# Tuning a nanobody against a Microbacterium SRPBCC protein

The surface this nanobody covers spans strands, loops and helices of an SRPBCC domain-containing protein from an unclassified Microbacterium, and it mixes aromatic side chains with polar and charged ones. Every structure and binding effect described here is computed, not measured.

Target sequence: MADNVARADIDVEASPEKVWDIITTHASDVNFGAAVESDWTPGSPIVWRGEWNGKSFEDRGEIIEVERPRRLVLTHYSPMSGAEDTPENRHRLTYELSERDSGTHIEFTQDGNASESARAESEKNWRQHLAAVKEQAES

Starting nanobody (VHH): QVQLVESGGGLVQPGGRLRLSCAASGFTLQPFAYQWYRQSPGTERELVAAIRQLFIIYDYGDSVKGRFTISRDNAKTTVYLEMNSLKPEDTATYYCSATYRGRDYWGRGTQVTVSS

Structure prediction before any mutation:
Amino acid sequence: MADNVARADIDVEASPEKVWDIITTHASDVNFGAAVESDWTPGSPIVWRGEWNGKSFEDRGEIIEVERPRRLVLTHYSPMSGAEDTPENRHRLTYELSERDSGTHIEFTQDGNASESARAESEKNWRQHLAAVKEQAES
Amino acid sequence: QVQLVESGGGLVQPGGRLRLSCAASGFTLQPFAYQWYRQSPGTERELVAAIRQLFIIYDYGDSVKGRFTISRDNAKTTVYLEMNSLKPEDTATYYCSATYRGRDYWGRGTQVTVSS
């Protein structure tokens, strides 16, 4: 369990500012159908809400760093994990946006995966998240 | 159109194994979750296995824990249910399901019969 960090990256043919707005202001459009709510201010909460199996769920976290349009760091916890909500049990999510020739490169990480299998599955899903960001930014 | 197509069902002896497949198509993005449910005549549909894909979480029905495993291929177009140590009580129609943009989608089911 020494390496439990999920990593994904993508190139997007849109400005870093546009990509940033997709990730933040329009987050609900690119997060697997979950409603995402935050004022995107360091120290403020972020919440992911939806329904699964006829019951509502609410995952939560905190915004840690916001350097628009370059760097976003936040945390995540789900009550459905079965773990207590402590800082040690939260995932840390990091977006890094950098300018490339015709657009933006996004690097994304999520730590705190419980196993290598969970890490690998998380990587697949974050690649899809980034693909959704790309599709929306380029449309 | 979103489509889920199950396969891999059949007749198997007690103690045997089967692997069900669900070919998923028509999703432009990954669903929030995939599930396998089962139903016998005259009963309500019950959850067998699920994978939530926003921050990966697994869920299994109590009667199948340790015997059944849900998984996906690396191309993410096929969902599997690996069934080991099958019992007559596992006889049912098995349905693949996906939760996508707040809606549940269902396949037509595949029959599993565990009998001597």

Numbering runs sequentially along each chain rather than following an antibody scheme. At the outset, the binder's CDR2 supplies most contacts, helped by CDR1 and the framework. Each mutant is built on the best design so far, called the reference, and compared with it. All changes are in the binder.

## 1. F32Y

Binder F32, in CDR1, lies against target F32, W52 and F57. Adding a hydroxyl reduces predicted binding, so the starting design remains the reference.

The tyrosine keeps target F32 and F57, reaches A34 and gains a backbone hydrogen bond to target F32, but leaves W52. Its hydroxyl may be costly to accommodate among nonpolar neighbours.

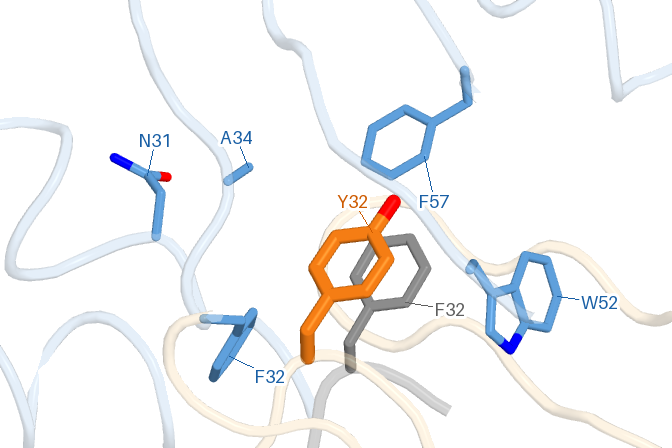
F32Y near target N31, F32, A34, W52 and F57, with the old side chain gray, the new one orange and target residues blue. Only one of the repeated predictions is pictured each time, with dashes for its possible hydrogen bonds; only those that persist from model to model count as bonds in the text.

## 2. A33V/R52L

Binder A33 and R52 both touch target W52, and the arginine forms a salt bridge with target D59. Predicted binding is essentially unchanged, and neither change is kept.

Both new residues still meet target W52, while the leucine also reaches target F57 and M80. The salt bridge therefore looks replaceable, perhaps because hydrophobic contact compensates.

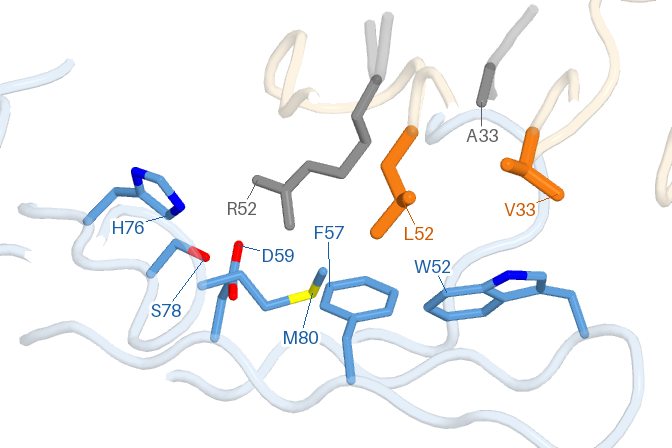
R52L and A33V with target W52, F57, D59 and M80.

## 3. A50I/I56S

In CDR2, A50 rests on target W52 and I56 on target E121. This pair leaves predicted binding about where it was, and the reference stands.

Binder I50 keeps the tryptophan contact, though binder A33 and R52 lose theirs, and the serine hydrogen-bonds to target N125. Gains and losses may cancel.

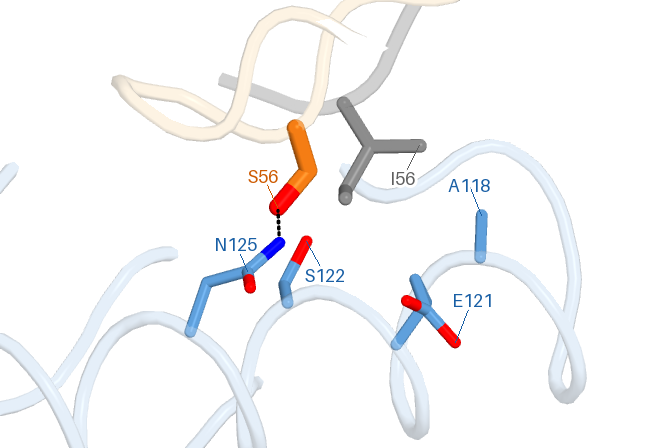
I56S beside target A118, E121, S122 and N125.

## 4. F55K

Binder F55 sits in a pocket formed by target W48, H76, L93 and W126. With lysine there, predicted binding is greatly reduced.

No reliable bound arrangement emerges, so new contacts cannot be assigned. The likely problem is that a largely hydrophobic pocket loses its ring and is offered a charge, which is expensive to remove from water.

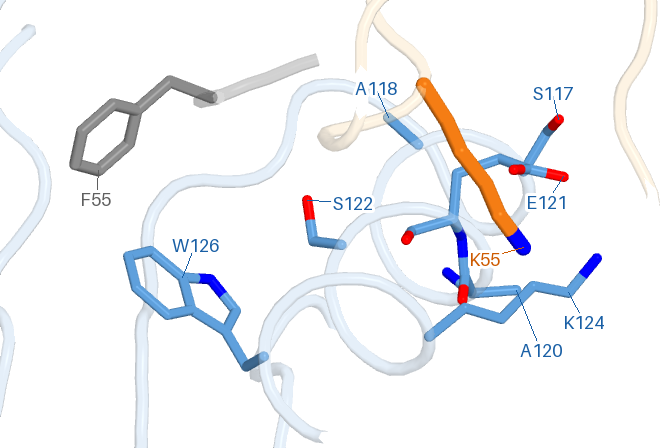
F55K laid onto the reference's pose, with target S117, E121, S122, K124 and W126.

## 5. A50V/L54S

Binder A50 touches target W52, while L54 nestles against target F32 and W48. Predicted binding drops sharply.

The mutant cannot be placed on the target with confidence. Serine would give up leucine's hydrophobic cover of two rings, but the valine could also be responsible, and this pair does not separate them.

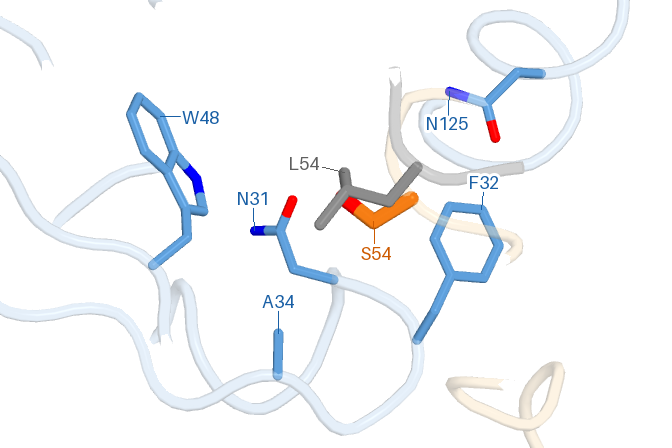
L54S among target N31, F32, A34, W48 and N125.

## 6. I56V

This change trims one carbon from binder I56, which leans on target E121. Predicted binding is improved, and I56V enters the reference.

Valine touches both target E121 and S122. Binder I51 now also meets E121, and framework R72 gains a backbone hydrogen bond with target K124, although binder K76 leaves target Q128. The smaller side chain probably lets the loop settle against this helix.

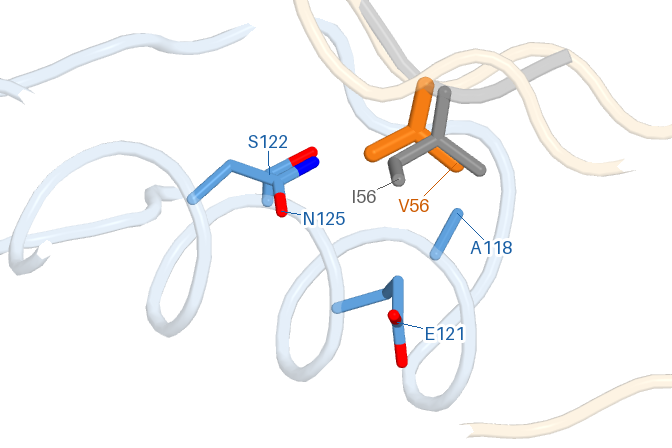
I56V beside target A118, E121, S122 and N125.

## 7. V56L/I57T

Binder V56 contacts target E121 and S122, and its neighbour I57 contacts target M80. Together the changes reduce predicted binding.

Leucine retains only target E121, and the binder's recently gained I51 and R72 contacts disappear. Threonine still meets target M80, with less nonpolar surface to offer. Either a looser fit to the helix or the added polarity could explain the loss.

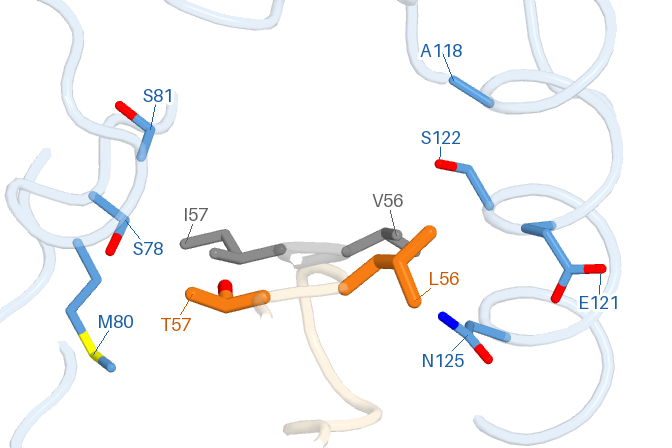
V56L and I57T with target M80, S81, E121 and S122.

## 8. A33D/Q53R

Binder A33 borders target W52, while Q53 touches target F32 and N125 and has a backbone hydrogen bond with the latter. There is no clear shift in predicted binding, so the reference is retained.

Both new residues preserve those contacts, and arginine adds a hydrogen bond to target Q128. However, binder Q30 stops packing against target F32 and Q128, suggesting that one interaction is traded for another.

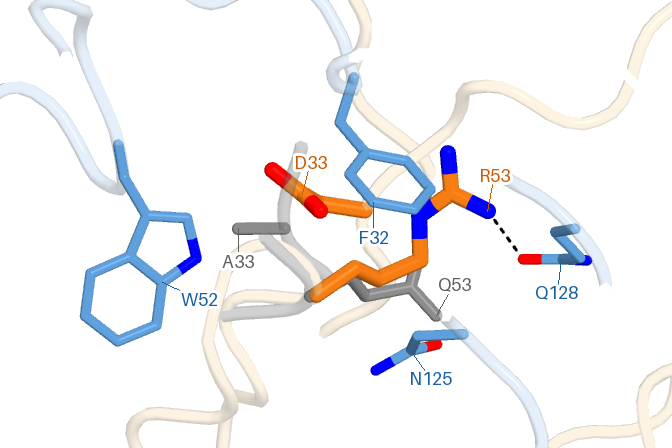
Q53R and A33D with target F32, W52, N125 and Q128.

## 9. Y58F

Binder Y58 only grazes target S117 and E121. Removing its hydroxyl leaves predicted binding effectively unchanged, and the tyrosine stays.

Phenylalanine picks up target A118, while binder Q53 loses some contact with target N125. This edge position seems to depend little on the hydroxyl.

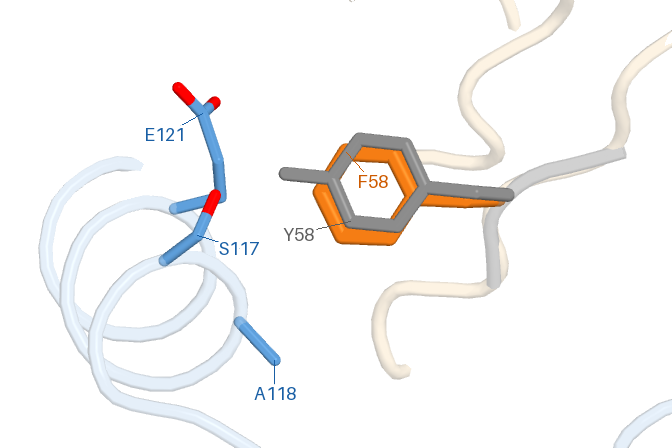
Y58F near target S117, A118 and E121.

## 10. A33R

The methyl group of binder A33 sits against target W52. Predicted binding is reduced when arginine replaces it.

Arginine still touches that tryptophan, but binder A50 no longer does. Since valine and aspartate are tolerated in paired changes, crowding by the long side chain is plausible, though its positive charge may also matter.

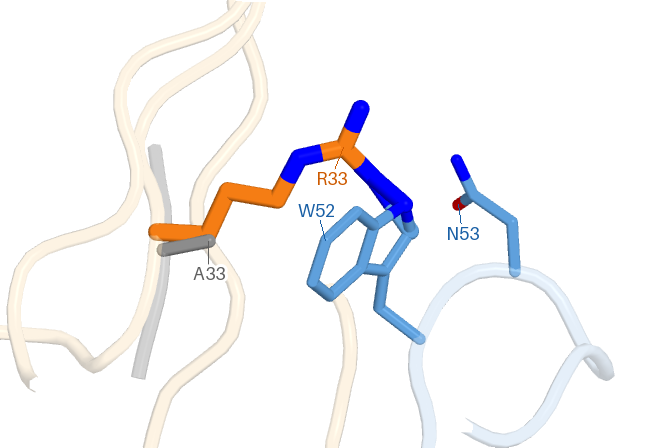
A33R next to target W52 and N53.

## 11. R52Y

In the reference, binder R52 lies along target W52 and M80, pairs with target D59 and hydrogen-bonds to target S78. Tyrosine causes a large reduction in predicted binding.

The modelled complex is too uncertain to interpret. Losing the salt bridge is unlikely to be the whole story, because the leucine mutant loses it too. A broad, rigid ring may not fit where an aliphatic chain can.

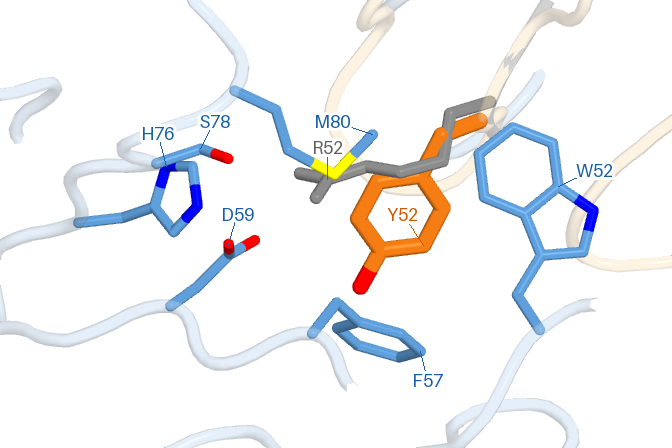
R52Y with target W52, F57, D59, S78 and M80.

## 12. F55N/R101T

Binder F55 occupies the pocket of target W48, H76, L93 and W126, whereas R101 in CDR3 just brushes target G33. Predicted binding is greatly reduced.

Asparagine hydrogen-bonds to target H76 but misses the rest of the pocket, and threonine makes no lasting contact. Binder L54 also loses target F32. Given the F55K result, the underfilled pocket is the likelier cause, although R101T is not tested alone.

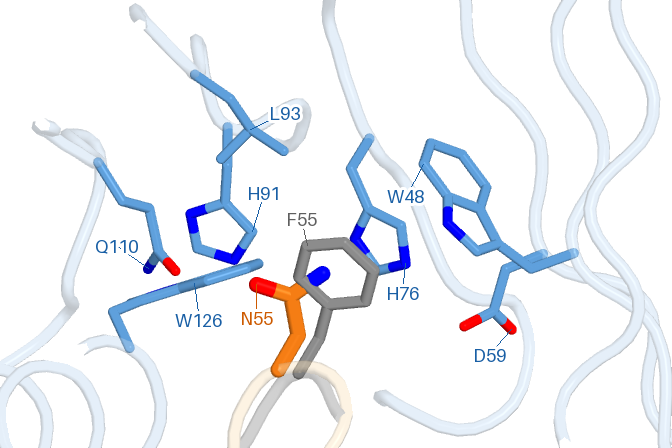
F55N among target W48, H76, H91, L93 and W126.

## 13. F32I/Q53I

Binder F32 now contacts target W52 and F57, and Q53 contacts target F32 and N125. With two isoleucines, predicted binding stays about the same, and neither is adopted.

Binder I32 meets target F32, A34 and F57, so a ring appears optional here. Binder I53 keeps the glutamine's contacts, including the backbone hydrogen bond, which may explain why quite different side chains are accepted.

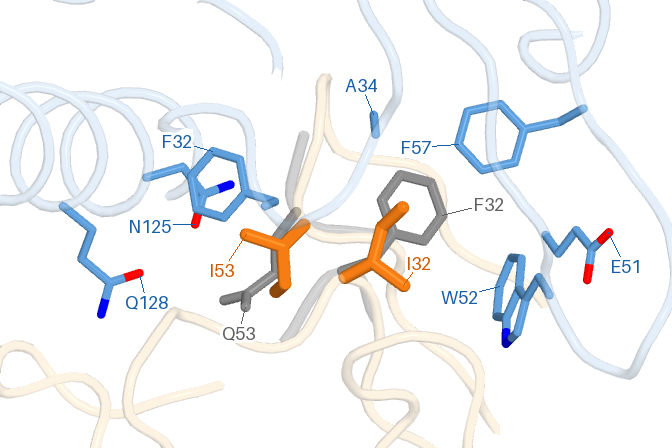
F32I and Q53I with target F32, A34, W52, F57 and N125.

## 14. L29I/A50V

Binder L29 scarcely reaches target D29 and E135, and A50 abuts target W52. Predicted binding falls steeply.

Isoleucine has no persistent target contact and valine still touches the tryptophan, so the contacts do not explain the loss. Both mutants containing A50V fare badly, which makes it suspect, but it is never isolated and the larger A50I is tolerated alongside I56S.

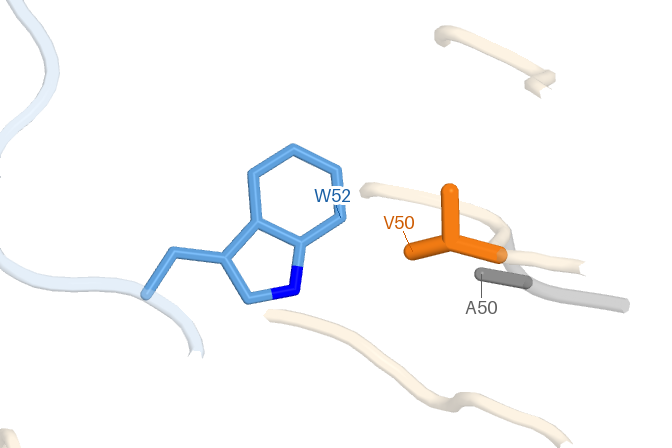
A50V beside target W52.

## 15. V56F/G102I

Binder V56 sits on target E121 and S122, while G102 in CDR3 has only marginal contact with target E51. Predicted binding is roughly unchanged, so the reference holds.

Phenylalanine reaches target N125 and W126 instead, and isoleucine finds no stable partner. The new aromatic contact may offset the loss of binder Q53's backbone hydrogen bond. Size alone evidently does not govern position 56.

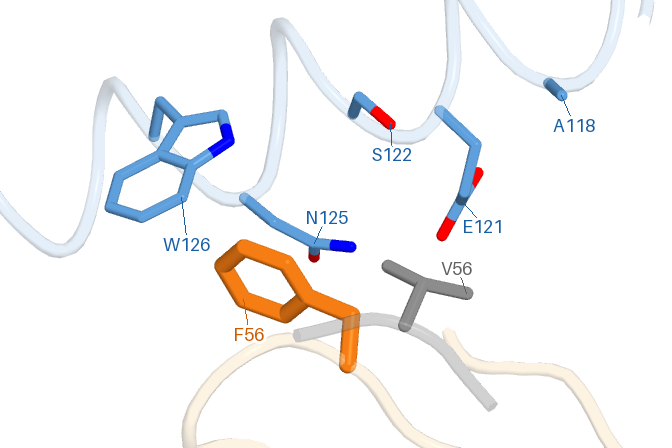
V56F with target E121, S122, N125 and W126.

## 16. L29R/F32L

Binder L29 lies just within reach of target D29 and E135, and binder F32 rests on target W52 and F57. Predicted binding is improved, and both changes join I56V in the reference.

Arginine forms a salt bridge with target E135, hydrogen-bonds to the backbone of target D29 and lies against target A132. Leucine keeps target F57, which binder R52 and L54 now also touch. A long cationic side chain plausibly suits this acidic rim, but the repacking around leucine may contribute too.

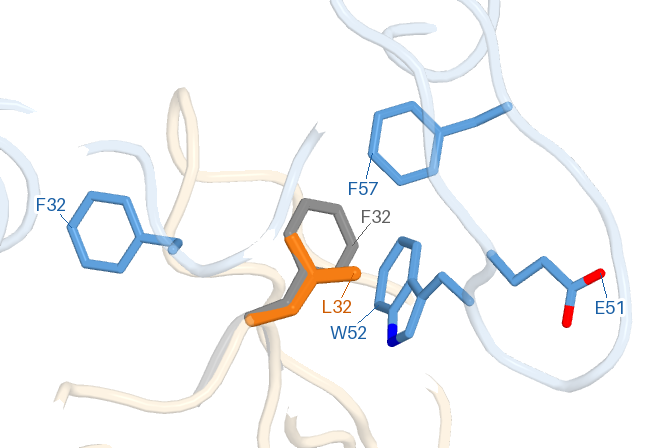
F32L near target F32, E51, W52 and F57.

## 17. R52K/D59S

Binder R52 contacts target W52 and F57 and forms the salt bridge to target D59. The binder's own D59 only skims target W52 and N53. Predicted binding is sharply reduced.

Lysine keeps the arginine's partners and adds target M80, while serine meets target W52. Elsewhere, binder L54 loses target F57 and V56 loses target S122. These small shifts do not readily account for so large a drop, and either change could be responsible.

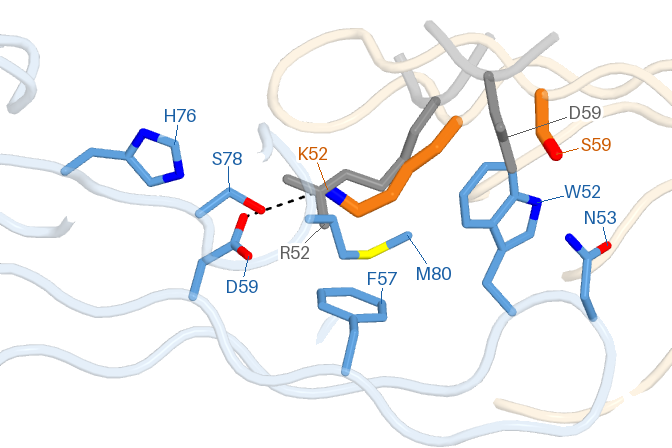
R52K and D59S with target W52, N53, F57, D59 and M80.

## 18. R52K/F55Y

Binder R52 spans target W52, F57 and D59, while F55 fills the pocket of target W48, H76, L93 and W126. The combination reduces predicted binding and is not kept.

Lysine again holds the salt bridge. Tyrosine retains target H76 but otherwise moves to target Y77, S78, S81 and H91, and binder Q53 loses its backbone hydrogen bond. The hydroxyl may steer the ring out of its pocket, though lysine could share the blame.

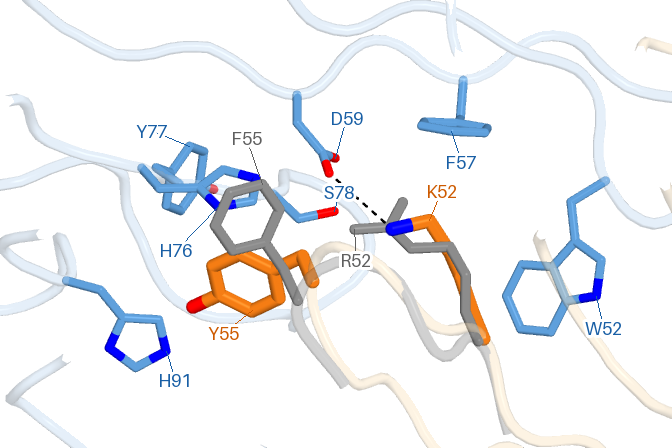
F55Y and R52K with target W52, D59, H76, Y77, S78 and H91.

## What this target wants from a binder

The best design is L29R/F32L/I56V, with a confidently modelled interface and greatly improved predicted binding over the start.

Final sequence: QVQLVESGGGLVQPGGRLRLSCAASGFTRQPLAYQWYRQSPGTERELVAAIRQLFVIYDYGDSVKGRFTISRDNAKTTVYLEMNSLKPEDTATYYCSATYRGRDYWGRGTQVTVSS

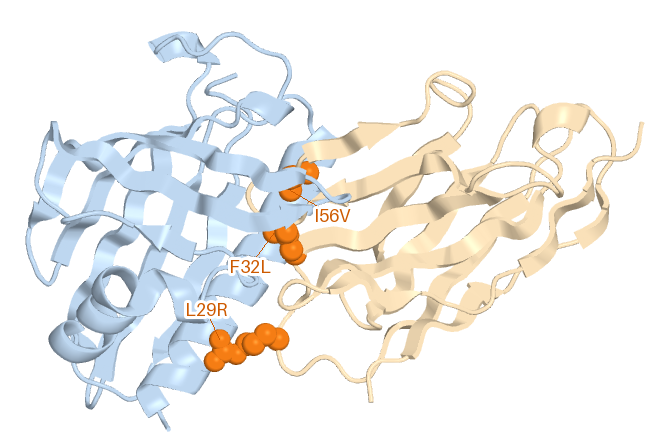
The whole final complex, with the target pale blue, the binder pale orange and side chains that differ from the start as orange spheres.

The predictions favor an interface carried by a hydrophobic CDR2. Binder F55 fills the pocket of target W48, H76, L93 and W126, flanked by L54 against the target's aromatic rings and I57 against target M80. Valine is the best option tried at binder position 56, facing the helix that framework R72 also grips. At position 52, arginine combines packing with a salt bridge to target D59, although leucine is tolerated alongside A33V.

In CDR1, the favored combination is arginine at 29, reaching target E135, with leucine at 32 against target F57. Alanine is the safest choice at binder positions 33 and 50, both beside target W52. Positions 53 and 58 accept the replacements tried, and CDR3 makes little contact.

The predictions argue against polar or charged replacements for binder F55, tyrosine at 32 or 52, and arginine at 33. L54S, A50V and R52K also deserve caution, though the evidence against them comes only from paired changes.